A minibinder against a bacterial DNA-binding protein

A tyrosine on a loop between helices marks the binding site on this target, a bacterial DNA-binding protein. The rest of the site is largely helical, mixing aromatic and aliphatic side chains with threonines and charged residues.

Target sequence: MNTTELIKQWAIDRNLHTADPNKQFDKLIEEYGELVNGLNKGNKEIIVDSIGDMYVVLTIMMQQINGYMDTALRLSNYYDGTATTLDYVERLYYLGKTLKEFTDGNTDLFSAVQTMVTEVIELLKETSKENDVSFDECIDAAYNEIKDRKGKMIDGVFVKESDLID

Starting minibinder, 85 residues: MDDNFRERLDRELAEFERIAEEDPELLDEILDEVYDAYIERYPDPDEPITPKRVVRVLLDMAKKGKDTVDQSEKLVELFMKKFGQ

The predicted pose of the binder on its target:
């Protein structure tokens, strides 16, 4: 079972796969903030962790809409552009907007949402190249960190045990 | 989440595969539509047609509501066969 399938099973075991994908988008924005922090500091450990966490969030988001994550992962290999902050902001804006319209009932946007996920993965792969880290290693590290993680589902979000508050 | 749209996309993929095997005139119409989008995005005829650029064009078309995501790898193959070197 490849790492993407292991992430999907991890989500299934916790009923995260049936939760609201718009909450996953909120989590994606949070993780992108951490990536920016890592990039500004030149901190490869934070960069690796953030890229991996963003991929996990995107995998679960795609699972929640019954999309084709393996196709997105393969199609994301055909990008030769830049991965600036503005590139990310543009893709994240359209992903969030289009995802909301899709979940509100516009099912004609199914391919558009999946394409916008593909385009964020393209930026993650380009960012990994620019910082001399392996994209595949980022994904594997993220799964290894979460595979034994304990926590609860709270209001459609998986909250790890260390972040739980009364 | 309602799965009906995924079932529609699966049926559309199966129909595309049938067209590719059994209906060369319709396949050519599909590929010509992709070609028109390609030259709109990459208008310099001196630049080579590449799989990377074809993927970019297909993703642009998918954002406009074309259901090409599942078809994209096969479309790239067929497009390069017709229009590549």
């Amino acid at each position: 079972m490849n790492t993407t399938e292991l992430i999907k099973q991890w989500a299934i075991d916790r009923n995260l796969h049936t939760a609201d994908p718009n909450k996953q988008f909120d989590k994606l924005i949070e993780e992108y903030g951490e990536l920016v922090n890592g990039l500004n500091k030149g901190n490869k450990e934070i960069i690796v962790d953030s890229i991996g966490d963003m991929y996990v969030v995107l995998t679960i988001m795609m699972q929640q809409i019954n999309g084709y994550m393996d196709t997105a992962l393969r199609l994301s290999n055909y990008y030769d552009g830049t991965a600036t902050t503005l590139d990310y902001v543009e893709r994240l804006y359209y992903l969030g907007k289009t995802l909301k319209e899709f979940t509100d009932g516009n099912t004609d946007l199914f391919s558009a949402v999946q394409t916008m996920v593909t385009e964020v993965i393209e930026l993650l792969k380009e960012t990994s190249k620019e910082n001399d880290v392996s994209f595949d290693e980022c994904i594997d590290a993220a799964y290894n960190e979460i595979k034994d993680r304990k926590g609860k589902m709270i209001d459609g979000v998986f909250v790890k045990e260390s972040d739980l508050i009364d | 989440m309602d799965d009906n749209f995924r079932e529609r996309l699966d049926r559309e993929l199966a129909e595309f595969e049938r067209i590719a095997e059994e209906d060369p005139e319709l396949l050519d119409e599909i590929l010509d539509e992709v070609y028109d989008a390609y030259i709109e995005r990459y208008p310099d005829p001196d630049e080579p047609i590449t799989p990377k650029r074809v993927v970019r064009v297909l993703l642009d078309m998918a954002k406009k509501g074309k259901d090409t995501v599942d078809q994209s790898e096969k479309l790239v193959e067929l497009f390069m066969k017709k229009f590549g070197q």

That tyrosine, target Tyr68, meets helix 1 of the binder, as does target Phe110. Binder helix 3 lies across target Tyr78, Thr115, Glu119 and Glu122, while helix 4 reaches Arg74 and Leu75. All structures and changes in binding described here come from computation, and none is confirmed by measurement. Each mutant is made from and compared with the current lead, initially the starting design.

The Lys63→Ser mutant is predicted to reduce binding. In helix 3, binder Lys63 lies against target Thr115 and Met116 and forms a salt bridge with Glu119. Serine has neither the reach nor the charge, which may explain why the mutant cannot be placed reliably on the target. Lysine stays.

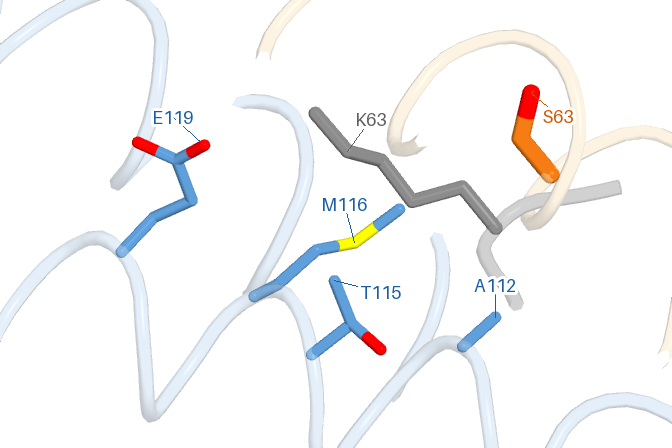
Lys63→Ser, with the old side chain gray, the new one orange, and target Ala112, Thr115, Met116 and Glu119 blue. Dashes in these pictures mark polar contacts in a single prediction; only those that persist from model to model count as bonds in the text.

Combining Phe5→Tyr with Leu9→Asn greatly helps predicted binding. In the binder's opening loop, Tyr5 keeps the ring contacts with target Phe102, Thr107 and Phe110 and adds hydrogen bonds to Asn66 and the Ile65 backbone. In helix 1, Asn9 still touches target Phe110 but exchanges packing against Tyr68 for a hydrogen bond. The added polar contacts may contribute, though neither edit can be credited separately. Both enter the current lead.

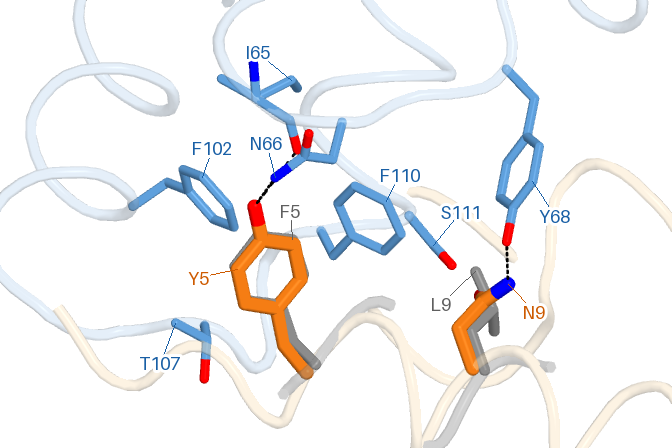
Phe5→Tyr and Leu9→Asn among target Ile65, Asn66, Tyr68, Phe102 and Phe110.

For Arg8→His with Glu73→His, the computed verdict is strongly detrimental. Binder Arg8 in helix 1 pairs with target Asp108, and binder Glu73 in helix 4 with target Arg74. Histidine is mostly neutral and probably sustains neither salt bridge, although no dependable model of the complex emerges. Neither edit is kept.

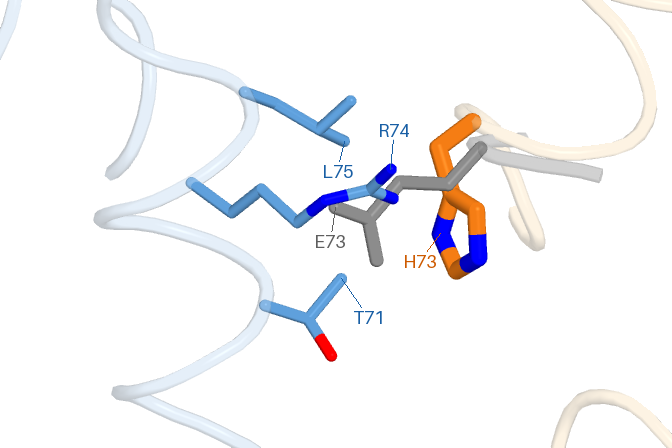
Glu73→His beside target Thr71, Arg74 and Leu75.

One would expect the Leu59→Phe mutant to bind much more weakly than the current lead. The helix 3 leucine rests on target Thr115, whereas the phenylalanine meets Tyr94, Thr98, Ala112 and Met116 as the binder shifts. Binder Arg56 loses its salt bridge to target Glu122. In this background, the larger ring seems to fit only by displacing the binder, and the edit is set aside.

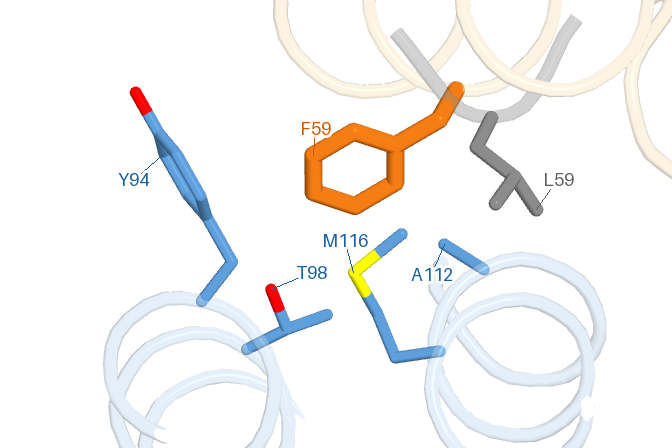
Leu59→Phe near target Tyr94, Thr98, Ala112 and Met116, with the old binder laid onto the new pose.

Modeling Val55→Ala suggests that it severely impairs binding. Both side chains touch target Tyr78 from helix 3, so the contacts alone do not explain the loss. Alanine may simply cover too little of the ring. Valine is retained.

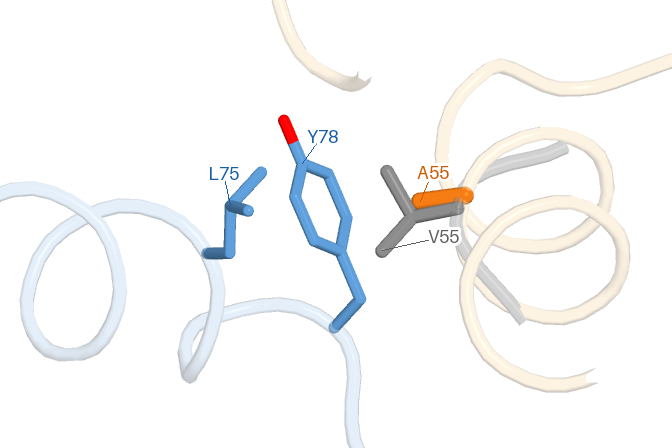
Val55→Ala beside target Leu75 and Tyr78.

Together, Lys63→Val, Thr68→His and Asp70→Tyr are predicted to reduce binding. Binder Val63 still reaches target Thr115 but gives up Met116 and the Glu119 salt bridge. The binder's loop residue His68 finds no stable partner, and its Tyr70, in helix 4, meets target Leu75 and Ser111 in place of Tyr68. Losing the lysine is a plausible cause, given the serine mutant. The current lead stands.

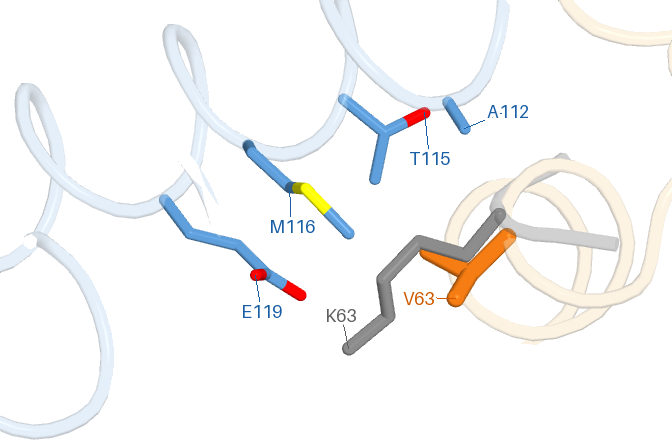
Lys63→Val facing target Ala112, Thr115, Met116 and Glu119.

The Ala62→Leu edit badly hurts predicted binding. The helix 3 alanine only grazes target Ser111, Ala112 and Thr115. Leucine contacts target Leu109 and Ala112 in a shifted complex, where binder Arg56 no longer pairs with target Glu122. There appears to be little spare room here, and alanine stays.

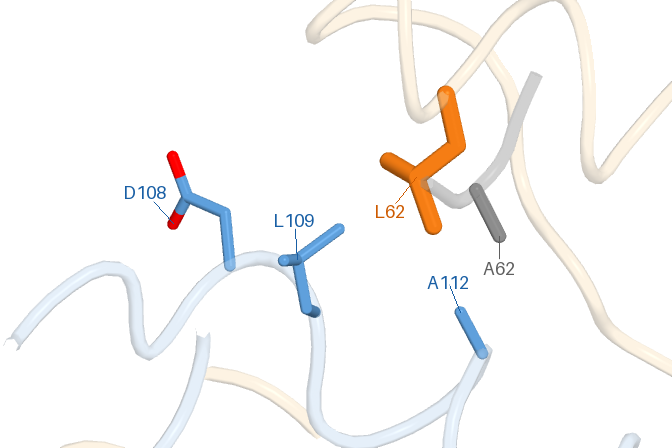
Ala62→Leu near target Asp108, Leu109 and Ala112, with the old binder laid onto the new pose.

The computed verdict on Met1→Ser, Arg8→Leu and Asp70→Leu together is highly detrimental. In the current lead, Met1 touches target Phe102 and Thr107, Arg8 bonds to target Thr107 and Asp108, and Asp70 leans on target Tyr68. The mutant has no trustworthy bound arrangement, and the loss cannot be divided among its edits. All are dropped.

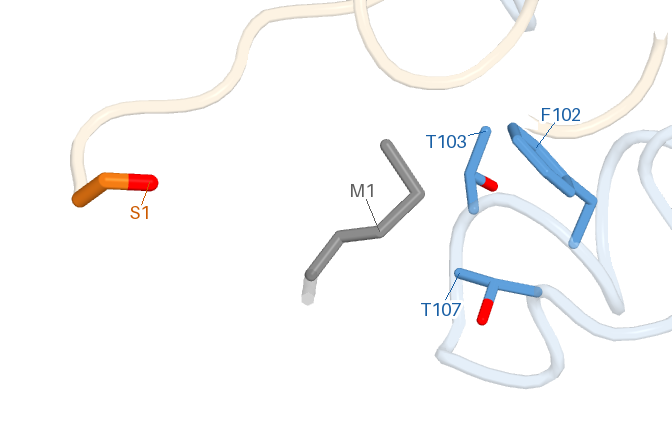
Met1→Ser near target Phe102, Thr103 and Thr107, with the mutant laid onto the earlier design's pose.

A mutant carrying Tyr5→Ile, Arg6→Tyr and Glu73→Trp would be expected to bind far more weakly. Binder Tyr5 and Arg6 supply hydrogen bonds to the target loop from Ile65 to Tyr68, but their replacements make no lasting contact. Binder Trp73 lies against target Arg74 and Tyr78 without the salt bridge, and the binder shifts. Losing polar anchors in separate regions probably unseats it. The current lead is unchanged.

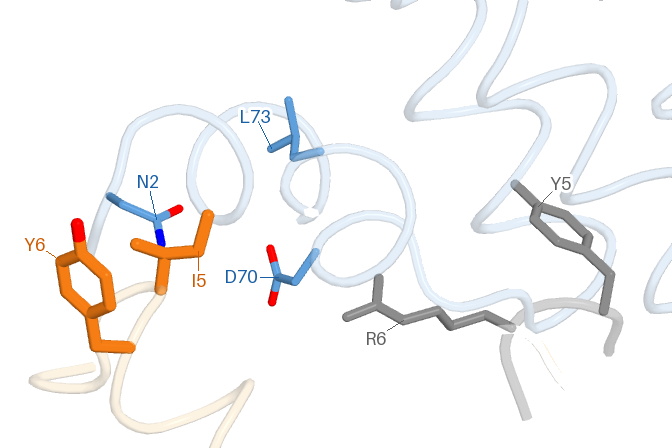
Tyr5→Ile and Arg6→Tyr near target Asn2, Asp70 and Leu73, with the old binder laid onto the new pose.

When Leu59→Thr and Asp67→Glu are modeled together, they appear to impair binding. Binder Thr59 still touches target Thr115, though with less nonpolar surface to offer. In the loop after helix 3, Glu67 merely brushes target Ser111, to which Asp67 makes a backbone hydrogen bond. Either change could be responsible, and neither is kept.

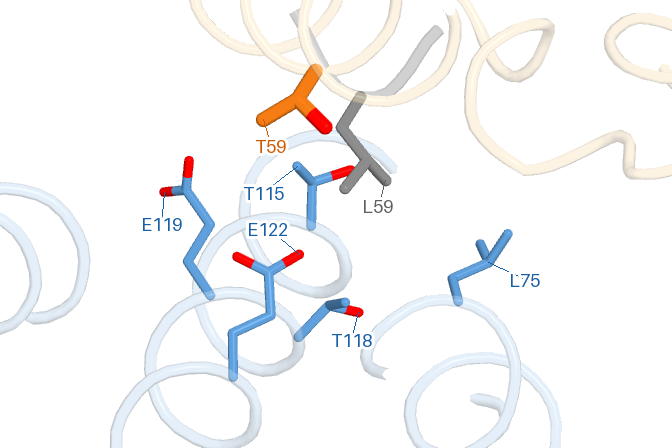
Leu59→Thr among target Leu75, Thr115, Thr118, Glu119 and Glu122.

The predicted effect of Pro45→Glu is to reduce binding sharply. This binder loop proline has no consistent contact with the target, and the mutant's placement is uncertain, so contacts offer no explanation. Proline's rigidity may help position helix 3. It is retained.

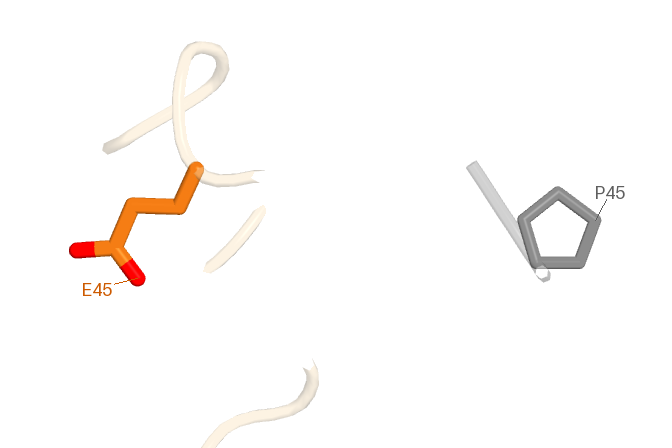
Pro45→Glu, with the mutant laid onto the earlier design's pose and no target residue close enough to draw.

The Asn9→Tyr edit is roughly neutral for predicted binding. Tyrosine lies against target Tyr68 and Phe110, giving up the asparagine's hydrogen bond to Tyr68, while helix 4 gains some contacts and loses others. These exchanges seem to balance, and the current lead keeps Asn9.

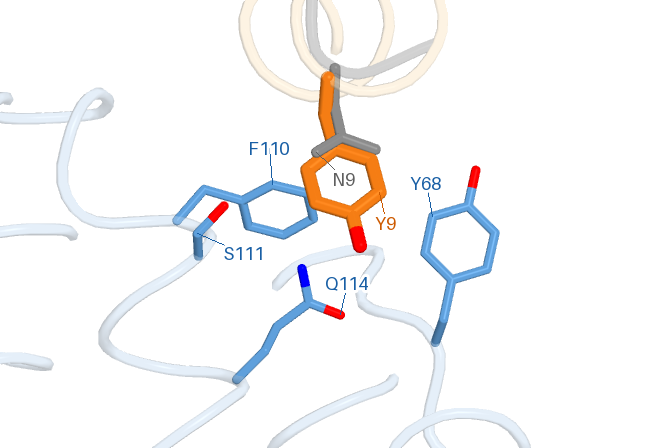
Asn9→Tyr beside target Tyr68, Phe110, Ser111 and Gln114.

For Arg6→Lys with Lys63→Phe, the prediction is strongly detrimental. Binder Arg6 hydrogen bonds to target Tyr68 and the Asn66 backbone, an arrangement that lysine may struggle to copy despite its matching charge. Binder Phe63 cannot form a salt bridge with target Glu119. With no reliable complex to inspect, both explanations remain inferences. The edits are discarded.

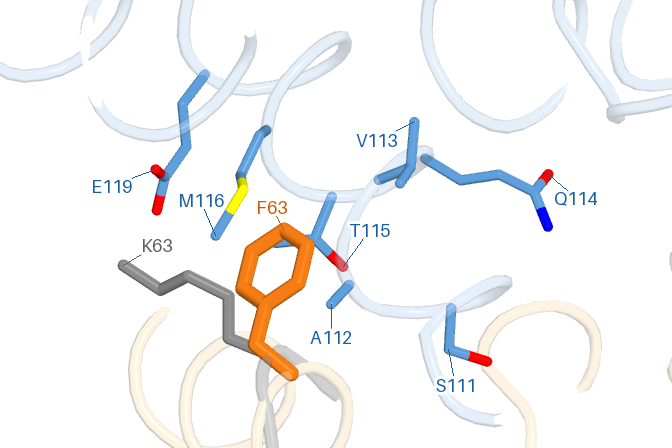
Lys63→Phe near target Thr115, Met116 and Glu119, with the mutant laid onto the earlier design's pose.

With Tyr5→Gly, Lys52→Tyr and Leu59→Phe, one would expect much tighter binding than the current lead offers. In helix 3, Tyr52 adds target Tyr79 to the lysine's contacts with Tyr78 and Asp80. Binder Phe59 spreads beyond target Thr115 onto Leu75, Thr118 and Glu119. Binder Gly5 surrenders the tyrosine's hydrogen bonds, but neighboring Asn4 takes up target Phe102 and the Ile65 backbone.

Phe59 alone is unfavorable and lands on a different patch, so its effect apparently depends on the accompanying edits. No single one can claim the gain, and all three pass into the current lead.

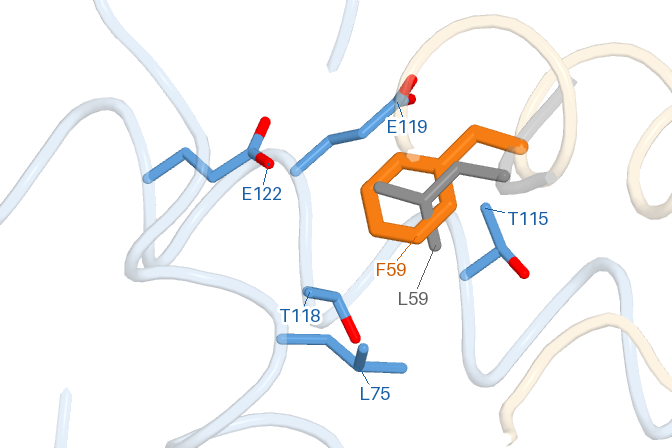
Leu59→Phe among target Leu75, Thr115, Thr118, Glu119 and Glu122.

Modeling Asp67→Ile indicates that it enhances binding. The loop aspartate now has no regular target partner, and isoleucine only skims target Ser111. Nearby binder Val69, however, gains a backbone hydrogen bond to target Ser111 and contacts with Gln114 and Thr115, although binder Gln71 and Glu73 lose hydrogen bonds. The benefit is probably indirect, through the seating of helix 4. The edit is carried forward.

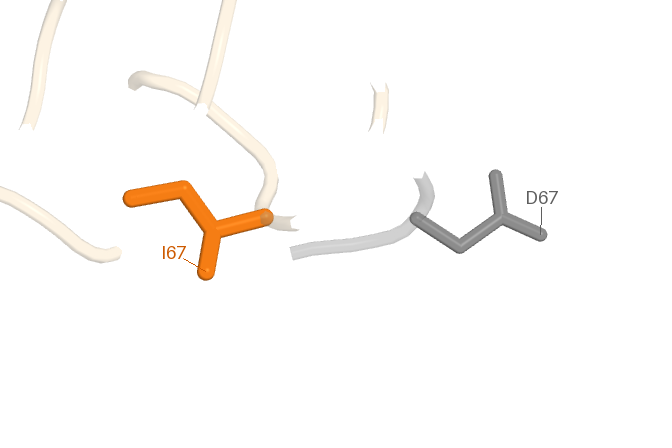
Asp67→Ile, with the old binder laid onto the new pose and no target residue close enough to draw.

This mutant is the best design overall, with predicted binding far better than that of the start and a confidently modeled interface. It carries Phe5→Gly, Leu9→Asn, Lys52→Tyr, Leu59→Phe and Asp67→Ile.

Final sequence: MDDNGRERNDRELAEFERIAEEDPELLDEILDEVYDAYIERYPDPDEPITPYRVVRVLFDMAKKGKITVDQSEKLVELFMKKFGQ

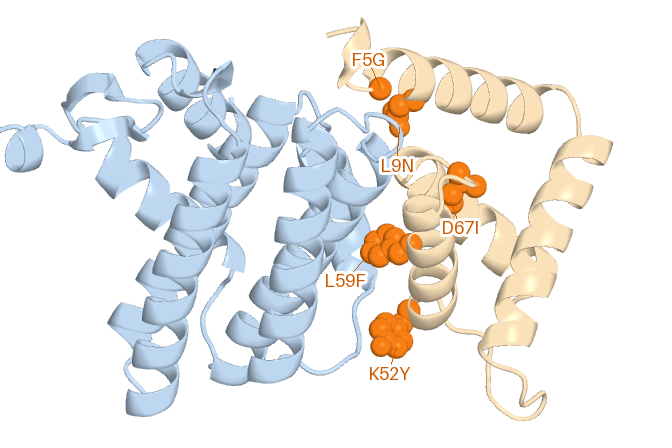
The whole final complex, with the target pale blue, the binder pale orange, and side chains that differ from the start as orange spheres.

The predictions favor a binder whose helix 3 combines close packing with long, positive side chains. Tyr52 lies on the target loop from Tyr79 to Gly81, Val55 covers target Tyr78, and Phe59 sits on target Leu75 and Thr115, though that ring is favored only in the company of Gly5 and Tyr52. Binder Arg56 and Lys63 answer target Glu122 and Glu119, and position 62 is best left small.

Elsewhere, the models favor binder Arg6 and Asp10 for hydrogen bonds to target Tyr68, Arg8 opposite target Asp108, and Glu73 opposite target Arg74. Binder position 9 accepts asparagine or tyrosine, position 5 need not always be aromatic, and isoleucine suits position 67. The predictions argue against trimming Val55, enlarging Ala62 to leucine, shortening Lys63 or exchanging Pro45 for glutamate. They also discourage replacing Arg6, Arg8 or Glu73, although that evidence comes only from combined edits.